Designing a nanobody against a V-type ATPase F subunit

The target is the F subunit of a vacuolar H+-transporting two-sector ATPase from Entomospira, possibly just one domain of it.

Target sequence: MQYYVIGGEDVVLGFHMAGVAGSAVHDEEEVKESFREALSRSDVSVILIEESMADLIRDDVDNYIFSHEFPLICEIPGTQGRDQSRPSLRDLAVRAMGVKI

The binder is a 119-residue nanobody, numbered sequentially along its chain, as is the target.

Starting sequence: QVQLVESGGGLVQAGGSLRLSCAASGSDFIILLTGWYRQAPGKQRELVATIALSGRTKYADSVKGRFTISRDNAKNTVYLQMNSLKPEDTAVYYCRHRVAVVGSVDSYWGQGTQVTVSS

A model of the two together, with the target as the first chain:
């Protein structure tokens, strides 16, 4: 049971350095394909997807979250500034690895 | 461990309002998704509303426009504001927190709170 990250190269690299597998994506078609592939993996319990990438396939993500229990789709902030009311990218990486960084 | 405390249920006349609360306590957790579910007598439990980590919300068609899910991250509390209540909204309401853990996600359920809407 693992986390899987979908996002831009900087986000994916950051999670990869923390031991989390992922796919770097650049446009809507790549996001759809990566999302579909991640959903097909039986070892993935949580998909972490960068908000800007989720926006490219917004209906797919929102409908999936509401209609399916597994895997859980979690939208994450990018590497730029974030809303202080939400967990940081670093907090989520620590949770996925179970270590402090 | 995460502990959930639900409150806010009760008896209300049709057209009235109630606000349900689901407070999570414990240390070292991140709530990835919260859902409110309801179960009427003799029916299966159904998902009513969700709020994601991003703050994005989604609703069942039967409650859209009447119910609002919201979150106070500082208090680790999720609310369900129920307006324009109808007798068919009568059910036991459950909150469910899906919480990040090492390599996966755990699910925690509240004990349920009764909402009764009289005509």
């Amino acid at each position: 049971m693992q986390y899987y990250v979908i996002g831009g190269e900087d986000v994916v690299l950051g999670f990869h350095m923390a031991g989390v597998a992922g796919s770097a994506v650049h446009d809507e078609e790549e996001v759809k394909e990566s999302f579909r592939e991640a959903l097909s993996r039986s070892d993935v319990s949580v998909i972490l997807i960068e908000e800007s990438m989720a926006d490219l396939i917004r209906d797919d993500v929102d409908n999936y979250i509401f209609s399916h229990e597994f895997p859980l789709i979690c939208e994450i902030p990018g590497t730029q500034g974030r809303d202080q009311s939400r967990p940081s990218l670093r907090d989520l990486a620590v949770r996925a690895m179970g270590v402090k960084i | 461990q995460v502990q959930l405390v639900e409150s806010g249920g009760g008896l209300v006349q049709a057209g009235g309002s109630l606000r349900l609360s689901c407070a999570a306590s414990g240390s070292d957790f991140i709530i990835l998704l919260t859902g409110w579910y309801r179960q009427a007598p003799g029916k299966q439990r159904e998902l009513v509303a969700t709020i994601a980590l991003s703050g994005r919300t989604k609703y069942a068609d039967s409650v859209k426009g009447r119910f609002t899910i919201s979150r106070d991250n500082a208090k680790n509390t999720v609310y369900l504001q129920m307006n324009s209540l109808k007798p068919e909204d009568t059910a036991v309401y459950y909150c469910r927190h899906r919480v990040a853990v090492v390599g996966s996600v755990d699910s925690y359920w509240g004990q349920g709170t009764q909402v009764t809407v009289s005509s």

The site combines helix residues such as D62, F66, L92 and R95, strand residues such as Y3, L72 and C74, and loop residues such as E69 and P87. All structures and outcomes here are computed predictions, not measurements. Each round makes replacements in the template, the best design so far.

Round 1. Does R96D/G103L give better predicted affinity than the starting template? Result: No, far poorer. In CDR3, R96 forms a salt bridge with target E69, while G103 only grazes the target. Aspartate could repel E69 and leucine could crowd the loop, but the variant has no reliable modelled pose, so neither explanation can be checked.

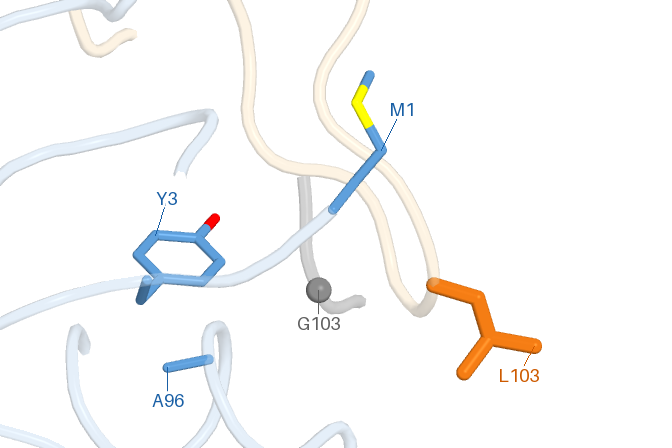
G103L overlaid on the earlier pose near target M1, Y3 and A96, with the old side chain gray, the new one orange and target residues blue. Only one of the repeated predictions is pictured each time, with dashes for its possible hydrogen bonds; some don't hold up in repeat predictions, and the text doesn't count them.

Round 2. How does K58S/V101R compare with the template? Result: It probably outperforms it, and becomes the new template. In CDR2, serine keeps lysine's contact with target F66 but gives up D62 and N63. In CDR3, position 101 loses its backbone hydrogen bond to target Y3, and the arginine only skims R95 and A96. Binder F29 gains a backbone hydrogen bond to target R95, but the contacts don't clearly explain the gain.

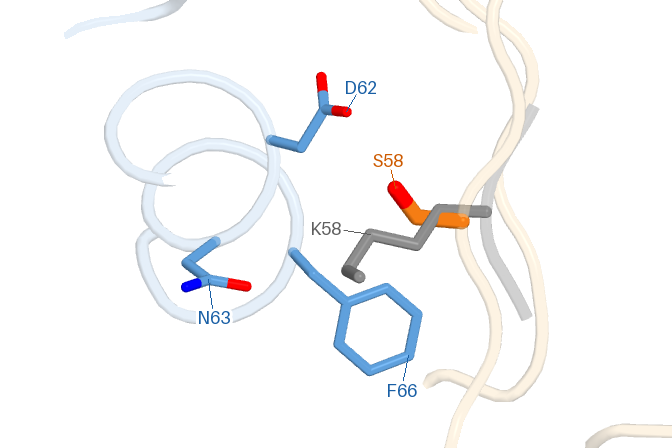
K58S beside target D62, N63 and F66.

Round 3. Does I30V help or harm? Result: It is predicted to harm binding. This CDR1 isoleucine rests against target P87, L92 and R95. Valine, one carbon smaller, keeps the latter two and picks up A96 but misses P87, while binder V102 loses target M97 and G98. The extra reach of isoleucine seems useful.

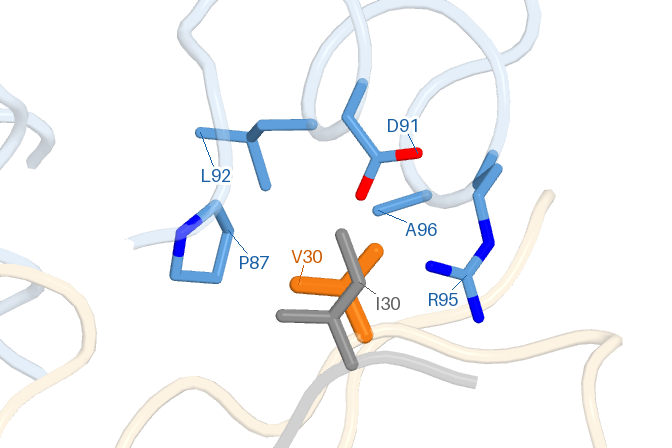
I30V among target P87, D91, L92, R95 and A96.

Round 4. Does A52H improve predicted affinity? Result: Yes, and it joins the template. Alanine in CDR2 makes no lasting contact, whereas histidine lies against target E75 and hydrogen-bonds to the backbone of I73 and E75. Binder S54 also gains hydrogen bonds to target E51 and the E75 backbone. A longer, polar side chain seems well suited to this strand's available backbone groups.

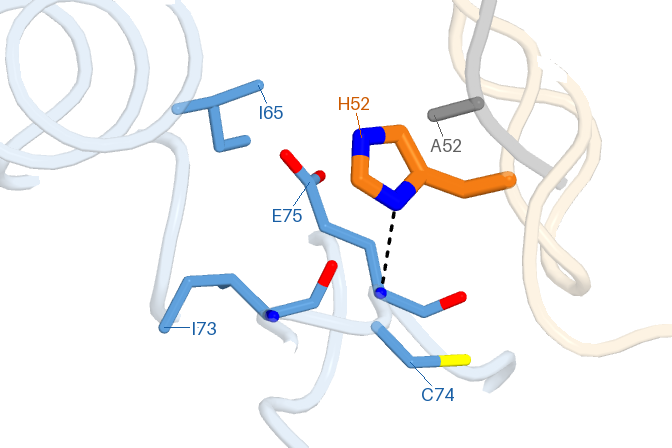
A52H with target I65, I73, C74 and E75.

Round 5. How does G103N fare against the template? Result: It probably underperforms. Glycine brushes target M1 and A96, and asparagine only A96. Next door, binder V102 loses its backbone hydrogen bond with target R95, suggesting that CDR3 relies on a shape glycine adopts more easily.

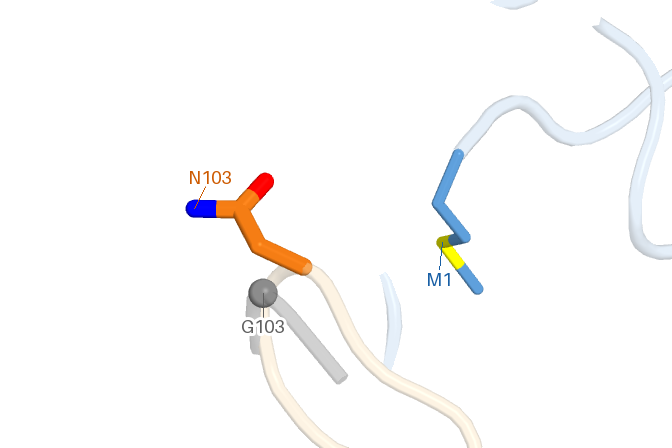
G103N near target M1.

Round 6. Is L32G/R98K a help or a hindrance? Result: A large hindrance to predicted binding. Lysine in CDR3 keeps arginine's contact with target L72 and adds a salt bridge and hydrogen bond to E69. In CDR1, however, glycine all but abandons leucine's packing against target L72 and C74, and binder I30 loses D91 and L92. Lost hydrophobic packing is the likelier cause, though it isn't tested alone.

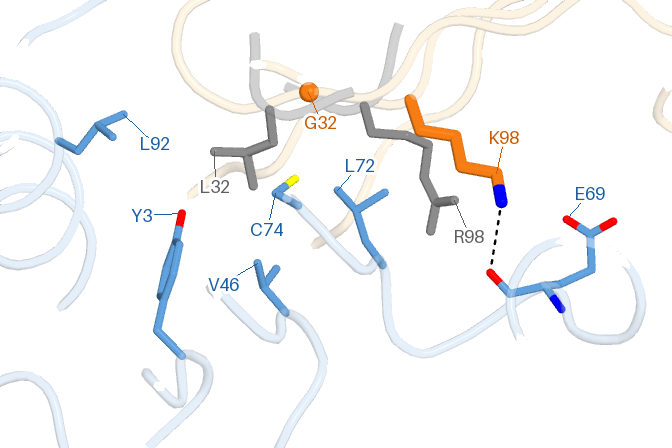
L32G/R98K with target Y3, V46, E69, L72, C74 and L92.

Round 7. Does D28I/S104Q raise predicted affinity? Result: No, it falls sharply. In CDR1, isoleucine loses aspartate's faint contact with target R95. In CDR3, glutamine turns serine's light touch on target M1 into packing and adds a backbone hydrogen bond to Y3. These gains may be outweighed by the loss of hydrogen bonds from binder H52 to target I73 and binder V102 to target R95.

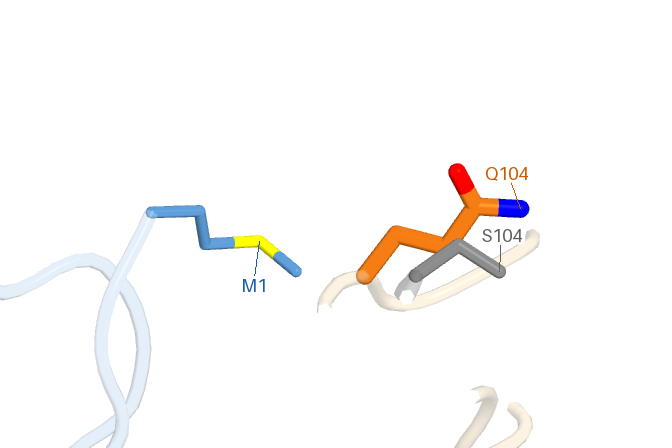
S104Q beside target M1.

Round 8. How does D28Y measure up? Result: It probably falls short of the template. Both aspartate and tyrosine only graze target R95, and no contact is lost, so the contacts offer no explanation. A negative charge near that arginine may help even without a steady salt bridge, which would also fit round 7.

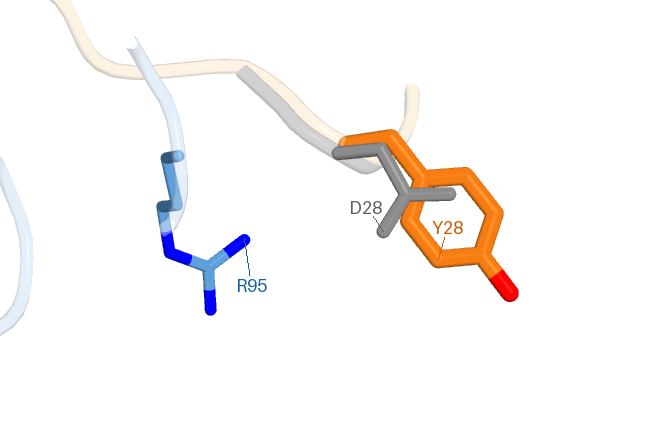
D28Y near target R95.

Round 9. Does S58I/R98I help or harm? Result: Neither, really, in the prediction, so the template stays. I58 trades the hydrogen bond that serine now makes to target D62 for packing, and keeps F66. I98 sits against target L72 as arginine does. Both positions appear to accept a hydrophobic side chain, though opposing effects could cancel.

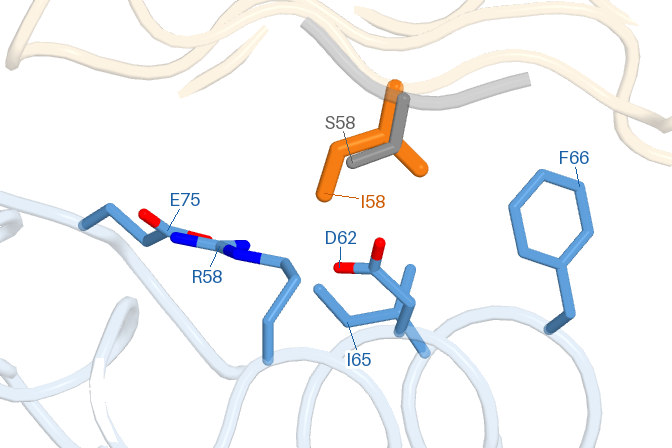
S58I with target R58, D62, I65, F66 and E75.

Round 10. Does R98I/V102N give better predicted affinity? Result: No, far poorer. I98 again keeps target L72, but N102 loses valine's backbone hydrogen bond with target R95 and hardly meets it. Since R98I is tolerated in round 9, suspicion falls on the polar asparagine at 102.

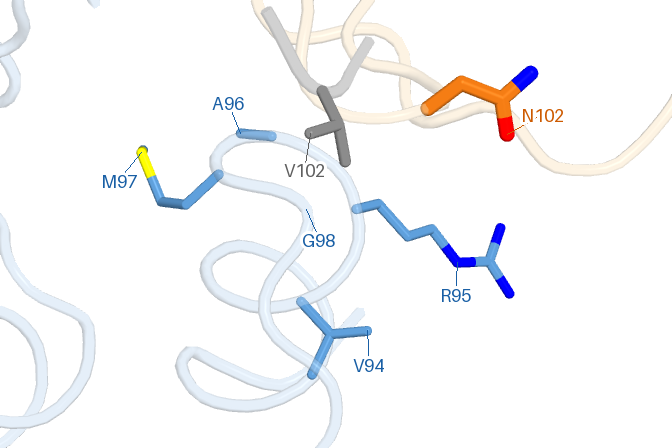
V102N beside target V94, R95, A96, M97 and G98.

Round 11. How does R101F/G103S compare with the template? Result: It probably does much worse. Old and new residues alike make only glancing contact: position 101 stays near target R95, while 103 shifts from M1 and A96 toward G98. Between them, binder V102 loses its backbone bond with target R95. This echoes round 5, though phenylalanine may share the blame.

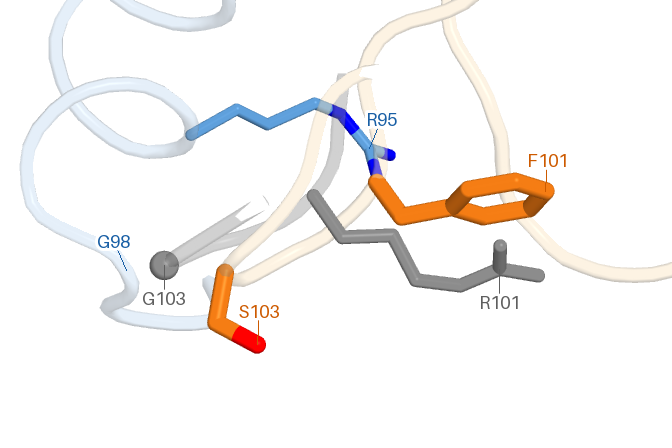
R101F/G103S near target R95 and G98.

Round 12. Is S58D/S104D helpful or harmful? Result: Very harmful to predicted binding. D58 keeps target F66 but replaces serine's hydrogen bond to D62 with a close approach of two negative charges. D104, like serine, stays marginal near target M1. Repulsion is a plausible cause, since neutral isoleucine at 58 is tolerated, but D104 cannot be ruled out.

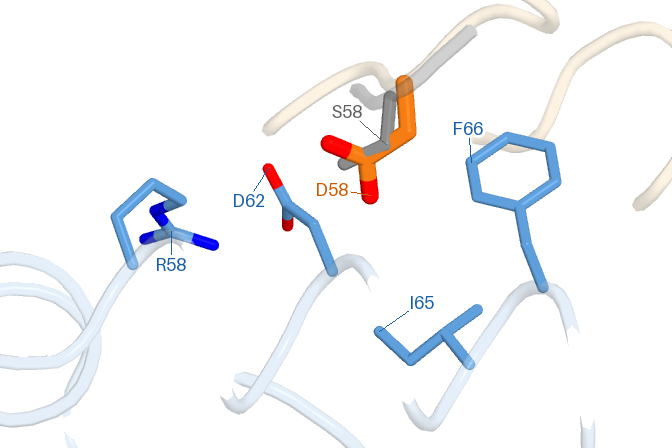
S58D with target R58, D62, I65 and F66.

Round 13. Does R98N improve predicted affinity? Result: No, it is about equal, and the template stays. Asparagine still rests on target L72, so arginine's charge seems dispensable here. Binder R96 loses its salt bridge to target E69 while binder R56 gains one to D55, a caution against treating any one salt bridge as essential.

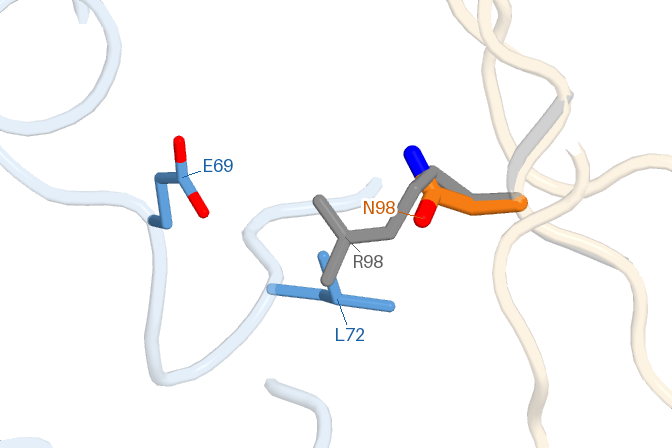
R98N beside target E69 and L72.

Round 14. How does V102G/V105P fare? Result: It probably trails the template by a wide margin. G102 loses the backbone bond with target R95, while P105 keeps valine's contacts with target M1 and V46 and adds Y3. Glycine loosens a backbone and proline restricts it, so either could disturb CDR3.

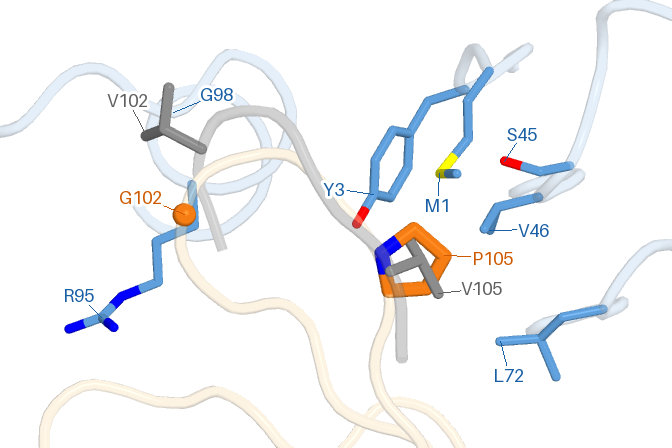
V102G/V105P with target M1, Y3, S45, V46, L72, R95 and G98.

Round 15. Does I30S/L53V help or harm? Result: It harms predicted binding badly. Serine keeps target R95 but loses isoleucine's contacts with D91 and L92. In CDR2, valine adds target C74, I76 and P87 to leucine's L92, while binder H52 loses its bond to target I73. Shrinking position 30 may again be costly, as in round 3, despite the added contacts at 53.

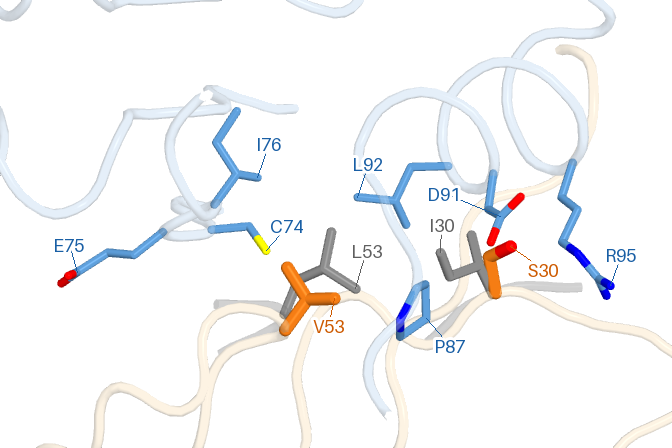
I30S/L53V among target C74, E75, I76, P87, D91, L92 and R95.

Round 16. Does L33R/V102I give better predicted affinity? Result: Yes, and it becomes the template. In CDR1, arginine keeps leucine's packing on target L72 and hydrogen-bonds to the I73 backbone, which binder H52 releases. I102 exchanges valine's backbone bond for packing against target R95 and G98. Either replacement could drive the gain.

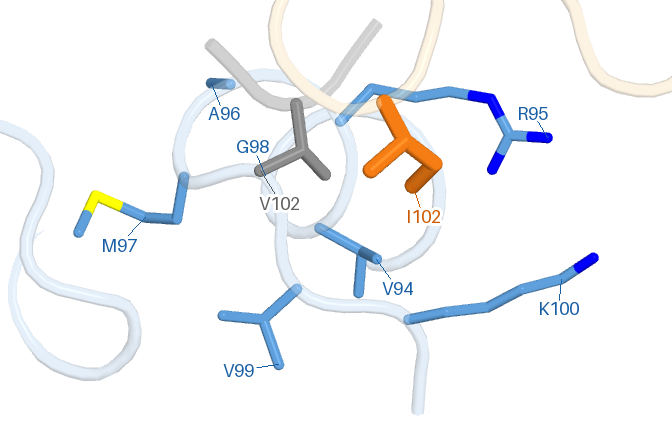
V102I beside target V94, R95, A96, M97, G98, V99 and K100.

The best design overall carries L33R/A52H/K58S/V101R/V102I. It is predicted to bind far better than the start, with a confidently modelled interface.

Final sequence: QVQLVESGGGLVQAGGSLRLSCAASGSDFIILRTGWYRQAPGKQRELVATIHLSGRTSYADSVKGRFTISRDNAKNTVYLQMNSLKPEDTAVYYCRHRVARIGSVDSYWGQGTQVTVSS

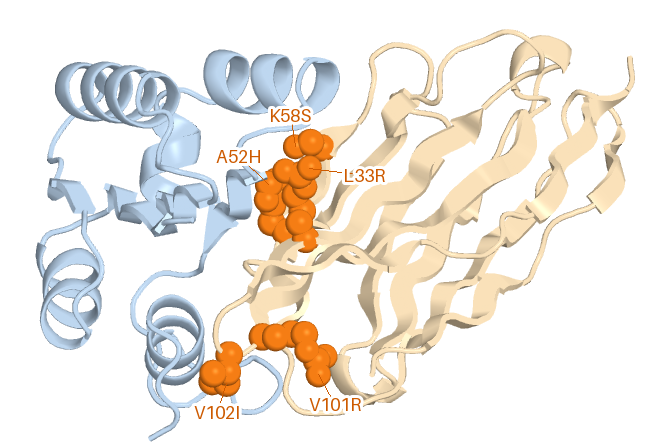
The final complex, with the target pale blue, the binder pale orange and side chains that differ from the start as orange spheres.

So what does this target want? The predictions favor substantial hydrophobic side chains in CDR1: I30 against target P87, L92 and R95, and probably L32 against L72 and C74. They also favor hydrogen bonds to the target's I73 to E75 strand, supplied by binder R33, H52 and S54. Many of the weakest variants lose the bond to I73, while the final design just changes its source. Nearby, binder R56 pairs with target E51 and D55, and binder L47 and S58 cover F66.

In CDR3, the predictions favor valine or isoleucine at 102, beside target R95, and glycine at 103, while position 98 accepts varied side chains. They argue against shrinking binder positions 30 or 32, replacing D28 with a bulky uncharged residue, and, more tentatively, placing acids at 58 or 96, opposite target D62 and E69.